User: The target is the carrier domain of the nonribosomal peptide synthetase agiA from Aspergillus flavus: LPESPAERLLVATCANILGTTLHAVSMDSTFIALGGNSLLAMRLLAALRQEGMNCSLRDLLTPMTLGDVARAMSPSS
The starting binder is a nanobody: QVQLVESGGGSVQAGGSLRLSCVASGDTLYLNALGWFRQAPGKEREGVAALRRFPDGTYYADSVKGRFTVSLDNAKNTVYLQMNSLKPEDTALYYCAASPFSFSLKDPYSSNIYWGQGTQVTVSA

Folding the sequences together gives this model.
Amino acid sequence: LPESPAERLLVATCANILGTTLHAVSMDSTFIALGGNSLLAMRLLAALRQEGMNCSLRDLLTPMTLGDVARAMSPSS
Amino acid sequence: QVQLVESGGGSVQAGGSLRLSCVASGDTLYLNALGWFRQAPGKEREGVAALRRFPDGTYYADSVKGRFTVSLDNAKNTVYLQMNSLKPEDTALYYCAASPFSFSLKDPYSSNIYWGQGTQVTVSA
Repeated sequence: LPESPAERLLVATCANILGTTLHAVSMDSTFIALGGNSLLAMRLLAALRQEGMNCSLRDLLTPMTLGDVARAMSPSS
Repeated sequence: QVQLVESGGGSVQAGGSLRLSCVASGDTLYLNALGWFRQAPGKEREGVAALRRFPDGTYYADSVKGRFTVSLDNAKNTVYLQMNSLKPEDTALYYCAASPFSFSLKDPYSSNIYWGQGTQVTVSA
């Protein structure tokens, strides 16, 4: 289960963008393994920015776990 | 699924105070925005006050700034609206709202918002 507020926001946003349930989104999975692609990654970045957080497209499209992605996210200026 | 139950509505004279409560139950771990909207008869539903857990922040409609305070008791999953210096124009049905995502006080129709049933507030002159 996500333990930080950043992890919870990432999980909720991923589930929404991917059209899946919160429980299907594991912090140990990669975005691609969950069915993500470059279009969905761009949509996820836009949704996160609307929530006040930035994430890099590269992090979402490489074999980087969602836990690692959450740690790399930063507040929007 | 999330359920929201409001309480604390009633009738008061102008200048009075009321405190509304909204208890959230169900899958509440991921709720990030919680707040209050209101709707008077014949008018559009409008945002009153909201808070965001992360990144944290509070937001108020201009018409209620300085008079209303929104707050959250995380242990009880309860959001409150303290309403002071009430005016007749505050008369409305007050709805609790919650979402995993930020919502705008100016846009009550966005998706992903859970709604309570409403509690009536009536302020007489």
Where do they meet?

Model: All structures and binding outcomes here are computed predictions, not measurements. Numbering runs sequentially along each chain, without an antibody scheme.

The site is mostly helical. In the binder's CDR1, L29 rests on target R8, and Y30 on P2, R8, V11 and L22. In CDR2, F54 covers target P5, A6, L9 and M53, while P55 meets G52 and M53. In CDR3, F101 lies against target A12, T13, N16 and E51, and S102 hydrogen-bonds to E51.

User: Binder G57, in CDR2, has no lasting target contact, while S102 bonds to target E51 through both backbone and side chain. Would the G57K+S102Q mutant bind more weakly than the starting sequence, or more strongly?

Model: Much more strongly, the predictions say, so it becomes the parent sequence. K57 makes no lasting contact either, and Q102 keeps only the backbone bond. The contacts don't explain the gain, and neither substitution can be credited alone.

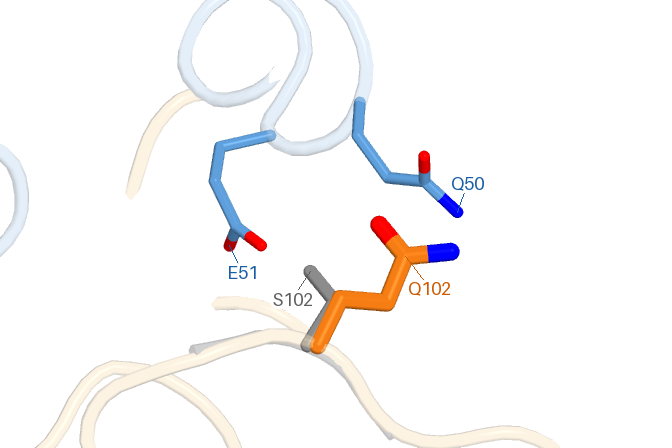
Binder S102Q beside target Q50 and E51, with the old side chain gray, the new one orange and target residues blue. Throughout, dashed lines are the polar contacts of just the one model drawn; some don't hold up in repeat predictions, and the text doesn't count them.

User: Binder R52, in CDR2, leans on target E51. Would you expect R52K to destabilise the complex?

Model: Yes, the complex is predicted to be greatly destabilised. Lysine forms a salt bridge with E51 and a hydrogen bond to its backbone, so the contacts don't account for the loss. Arginine's broad, flat guanidinium group may supply a fit that charge alone cannot.

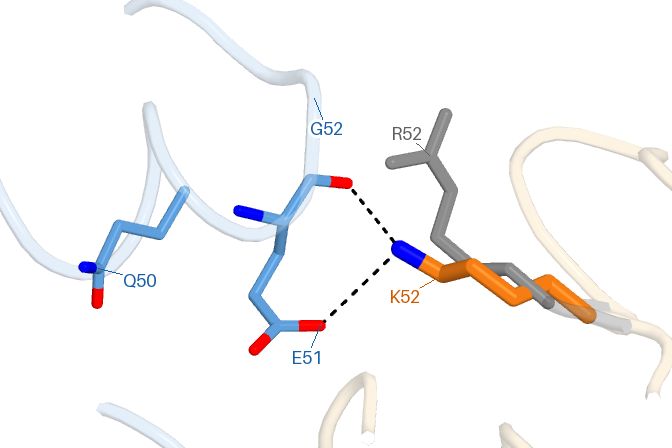
Binder R52K beside target Q50, E51 and G52.

User: Binder Y30 covers target P2, R8, V11 and L22, and F101 covers A12, T13, N16 and E51. Could Y30T+F101V cost the binder some grip?

Model: Yes, the predicted grip loosens sharply, and the binder cannot be placed reliably. Trading two aromatic rings for short side chains probably removes much of the packing surface, though their separate shares are unknown.

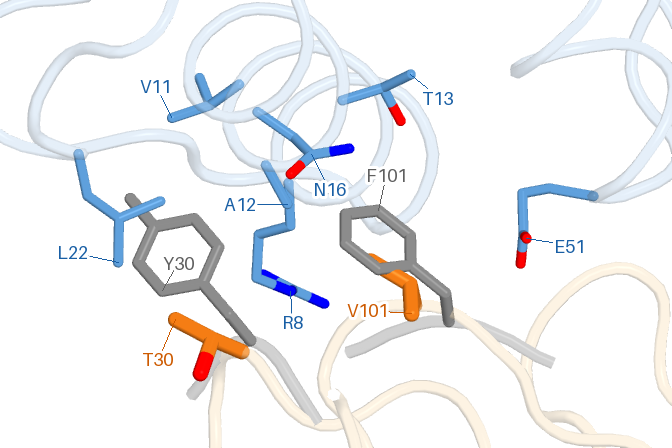
Binder Y30T+F101V overlaid on the parent's pose, with target R8, V11, A12, T13, N16, L22 and E51.

User: Binder N32, in CDR1, grazes target L9 and E51, P55 meets G52 and M53, and F101 covers the patch around A12. What is your verdict on N32V+P55K+F101P: a help, a hindrance or neither?

Model: A major hindrance to predicted binding, with no dependable arrangement of the complex. Losing the ring, removing one proline and adding another could disturb both packing and loop shape.

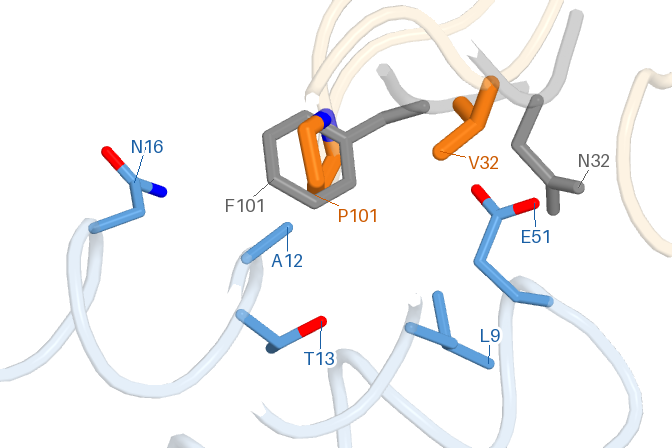
Binder N32V and F101P with target L9, A12, T13, N16 and E51.

User: Binder R52 rests on target E51, P55 on G52 and M53, and P100, in CDR3, just brushes E51. Classify R52Q+P55G+P100R as affinity-enhancing, affinity-reducing or neutral.

Model: Strongly affinity-reducing, as modelled. The placement is too uncertain to read contacts from. Replacing two prolines may slacken the loops, but losing the arginine could matter as much.

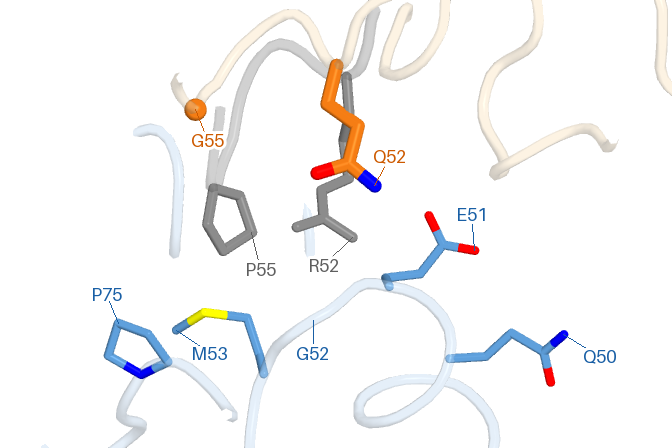
Binder R52Q and P55G overlaid on the parent's pose, with target Q50, E51, G52, M53 and P75.

User: Binder N32 makes only light contact with target L9 and E51. Identify the impact of N32H on binding strength.

Model: Computed binding strength falls steeply, and no trustworthy binding mode emerges. The histidine ring may be too bulky here, or asparagine may help organise the binder's loops.

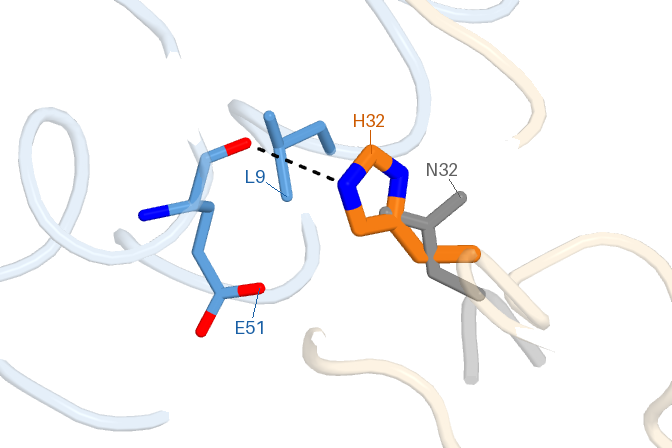
Binder N32H beside target L9 and E51.

User: Binder P100 only skims target E51. Would P100V bind more weakly than the parent sequence, or more strongly?

Model: More strongly, by prediction, so P100V joins G57K+S102Q in the parent sequence. Valine lightly touches target A12 instead. A nonpolar side chain suits alanine's methyl group, but with so little contact, release from proline's backbone constraint may also contribute.

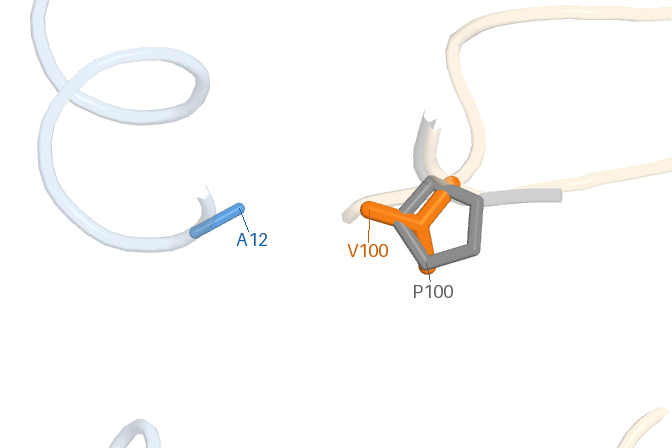
Binder P100V beside target A12.

User: Binder Y109, in CDR3, has no consistent contact with the target. Would you expect Y109N to destabilise the complex?

Model: No, predicted stability stays about the same, and the substitution is not kept. Asparagine doesn't engage the target either, which probably explains the tolerance.

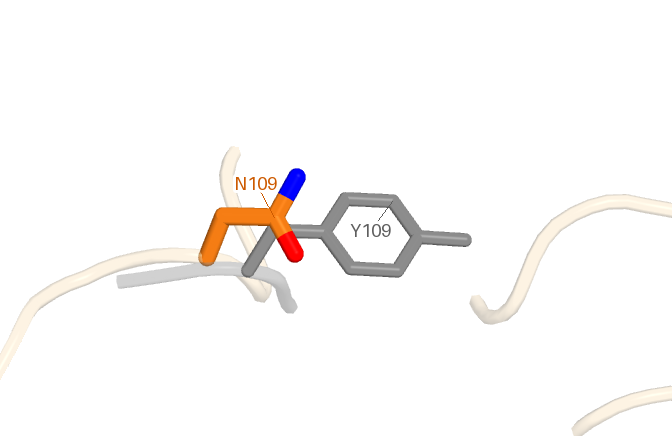
Binder Y109N, with no target residue close enough to draw.

User: Binder F101 sits against target A12, T13, N16 and E51. Could F101R cost some grip?

Model: Yes, the modelled grip loosens. Arginine loses A12 and T13 and only grazes N16 and E51. Despite the acidic E51, this patch seems to prefer a flat hydrophobic ring to a flexible positive side chain.

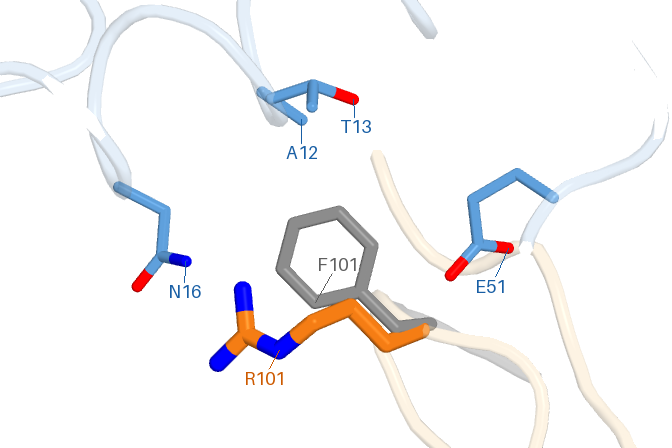
Binder F101R with target A12, T13, N16 and E51.

User: Binder N32 brushes target L9 and E51, while S111 and N112, in CDR3, make no lasting contact. Is N32H+S111G+N112D a help, a hindrance or neither?

Model: A large hindrance in the predictions. H32 presses against target L9, binder P55 picks up target P75, and G111 and D112 remain unengaged. The added contacts don't explain the loss, but N32H is the likeliest cause, since it also fares badly alone.

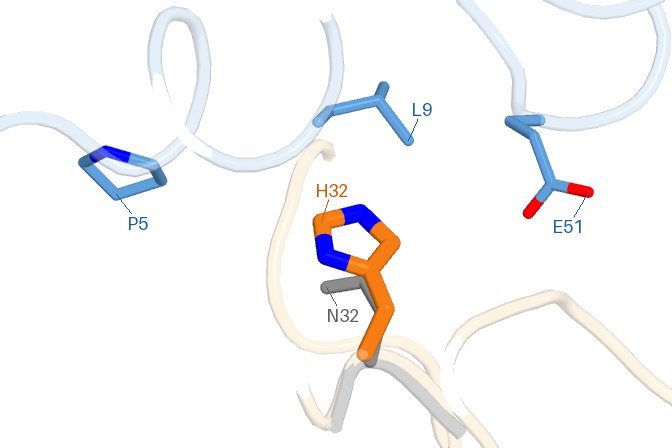
Binder N32H with target P5, L9 and E51.

User: Binder R52 lies against target E51. How would you classify R52E: affinity-enhancing, affinity-reducing or neutral?

Model: It is predicted to be severely affinity-reducing, with no reliable docking position. Glutamate probably repels E51, on top of losing whatever fit arginine's shape provides.

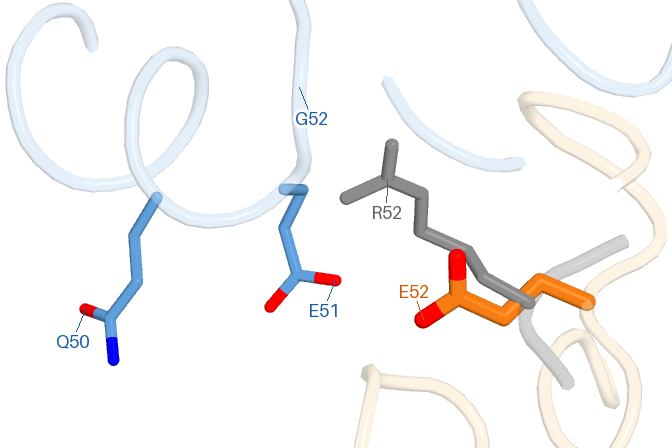
Binder R52E beside target Q50, E51 and G52.

User: Binder V100 grazes target A12, while R53 in CDR2 and S110 in CDR3 have no persistent contacts. Identify the impact of R53I+V100L+S110T on binding strength.

Model: Predicted binding strength increases, and all three enter the parent sequence. L100 still only grazes A12, and I53 and T110 gain no lasting partner. The contacts neither explain the improvement nor single out a substitution.

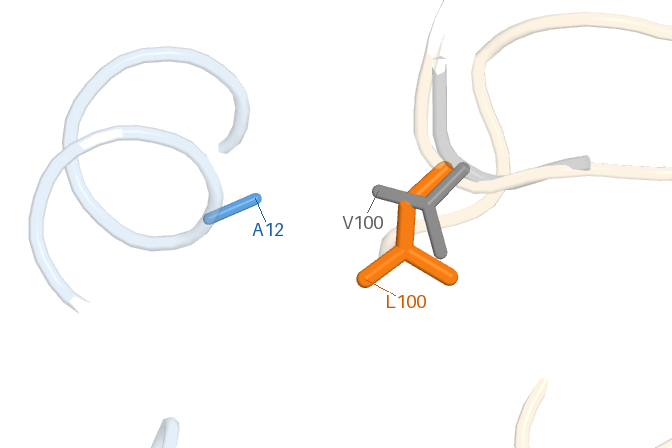
Binder V100L beside target A12.

User: In this parent sequence, binder R52 both rests on target E51 and hydrogen-bonds to its backbone. Would R52T bind more weakly or more strongly?

Model: Far more weakly, as computed. Threonine has no steady hold on the target, although binder I53 now meets target P5. It is probably too short to reach E51.

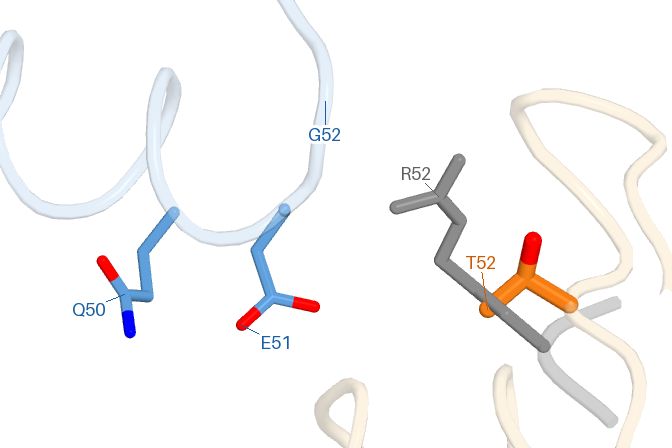
Binder R52T beside target Q50, E51 and G52.

User: Given the same packing and hydrogen bond between binder R52 and target E51, would you expect R52Y to destabilise the complex?

Model: Yes, a large destabilisation is expected. Tyrosine makes no lasting contact, and binder P55 leaves target G52 and M53. Meanwhile binder I53 reaches target P5, binder F101 reaches target L9, and binder Q102 bonds to the backbone of target E51. The interface seems to shift without making up for arginine, so bulk alone looks insufficient.

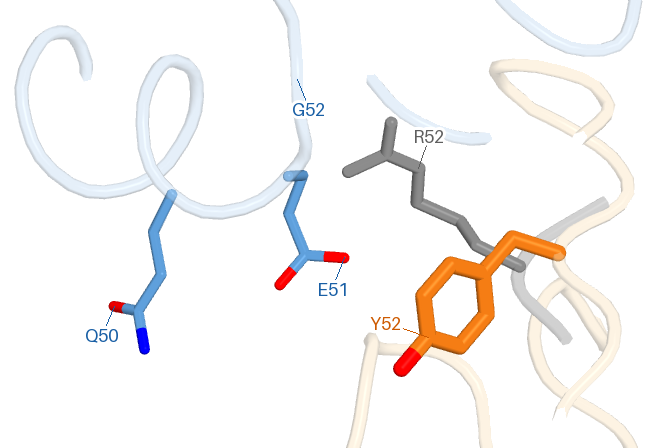
Binder R52Y beside target Q50, E51 and G52.

User: Binder L29 lies against target R8. Could L29Y cost some grip?

Model: No, the predicted grip stays much as before, and the parent sequence keeps leucine. Tyrosine contacts target P2 and R8, hydrogen-bonding to R8 and to the P2 backbone. Those bonds may merely replace ones made with water.

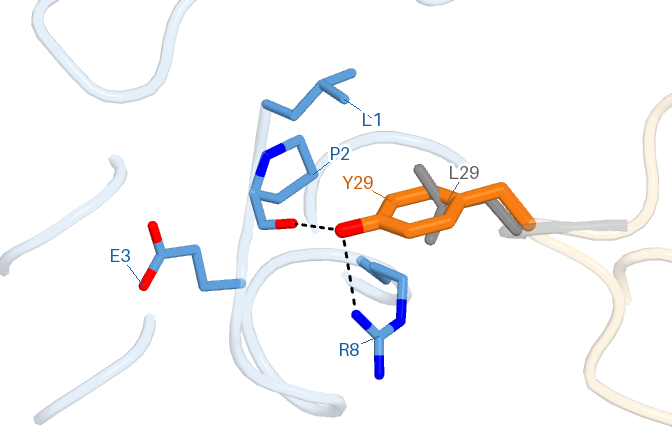
Binder L29Y with target L1, P2, E3 and R8.

User: Binder Y30 covers target P2, R8, V11 and L22, N32 skims L9 and E51, and R52 holds E51. Could you give me your verdict on Y30N+N32I+R52N?

Model: A severe hindrance to modelled binding, leaving the binder's position uncertain. Losing the tyrosine ring and arginine's reach plausibly weakens separate parts of the interface, though the three effects can't be disentangled.

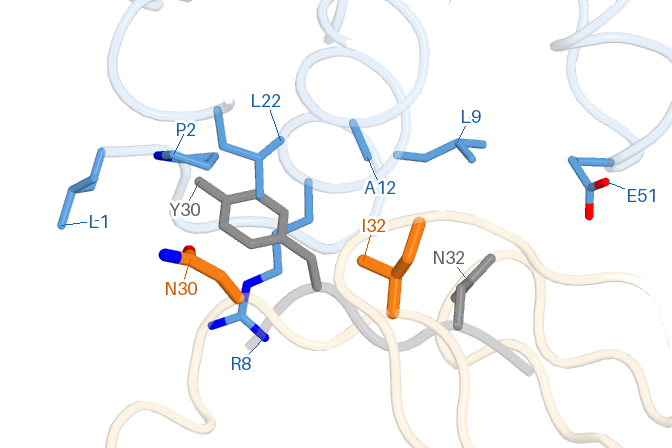
Binder Y30N and N32I with target L1, P2, R8, L9, A12, L22 and E51.

User: Binder R52 has its packing and hydrogen bond with target E51. Classify R52K, now in the current parent sequence, as affinity-enhancing, affinity-reducing or neutral.

Model: Affinity-reducing by prediction, though less drastically than before. Lysine keeps both interactions and adds a salt bridge to E51, while binder F54 gains contact with target L9. Again the contacts don't explain the loss, which may reflect arginine's particular shape.

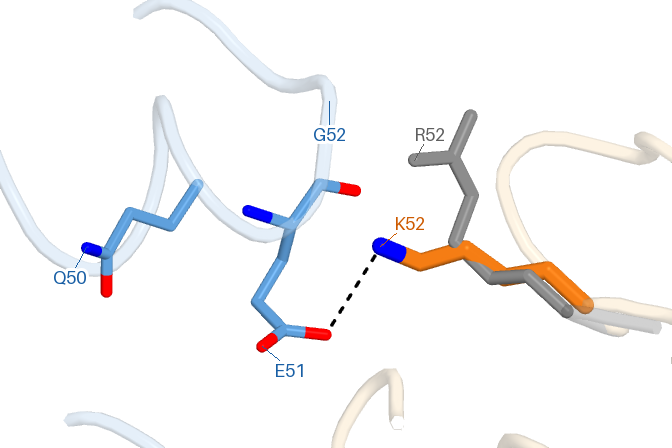
Binder R52K with target Q50, E51 and G52.

User: Binder F101 spans target A12, T13, N16 and E51. Identify the impact of F101Y on binding strength.

Model: Expected binding strength decreases greatly. Tyrosine keeps A12, N16 and E51 and hydrogen-bonds to the A12 backbone, but loses T13. Its hydroxyl may displace the ring or be costly to bury, consistent with this patch also disfavoring polar arginine.

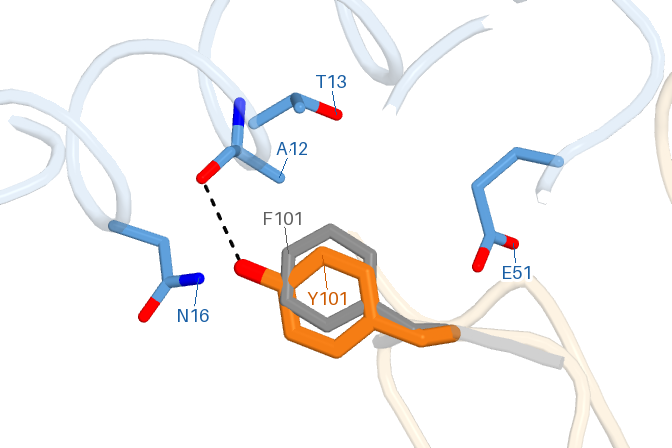
Binder F101Y with target A12, T13, N16 and E51.

User: Which design comes out best overall?

Model: The one carrying R53I+G57K+P100L+S102Q+S110T, predicted to bind far better than the start and with a confidently modelled interface: QVQLVESGGGSVQAGGSLRLSCVASGDTLYLNALGWFRQAPGKEREGVAALRIFPDKTYYADSVKGRFTVSLDNAKNTVYLQMNSLKPEDTALYYCAASLFQFSLKDPYTSNIYWGQGTQVTVSA

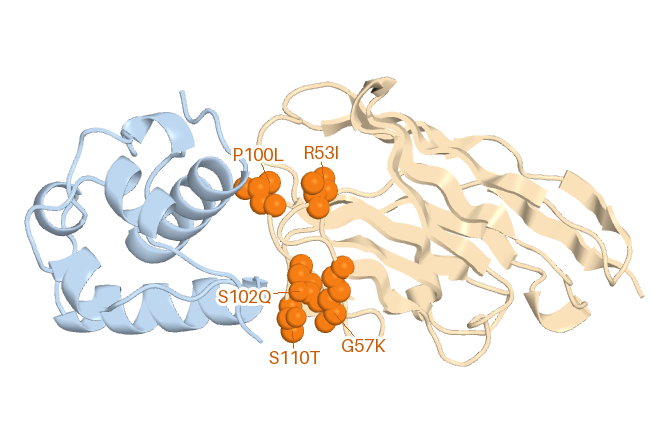
The whole final complex, with the target pale blue, the binder pale orange and side chains that differ from the start as orange spheres.

User: What does this target want from a binder?

Model: The predictions favor aromatic and nonpolar packing across the site, with hydrogen bonds to target E51 from binder R52 and the backbone of Q102. The clearest preferences are arginine at binder position 52, where even lysine falls short, and phenylalanine at 101, which outdoes both tyrosine and arginine.

Binder L29 and Y30 cover the area around target R8, and binder F54 and P55 cover target P5, A6, G52 and M53. Position 29 accepts leucine or tyrosine. Keeping Y30, F54 and P55 looks prudent, although F54 is never varied and the other two change only in combinations.

Among the binder's lighter contacts, the predictions favor asparagine over histidine at 32 and valine over proline at 100. K57 with Q102, and I53 with L100 and T110, are favored only as groups. The changes to avoid are replacing R52, putting histidine at 32, and shrinking or adding polarity to F101, even when the new side chain offers an extra hydrogen bond or salt bridge.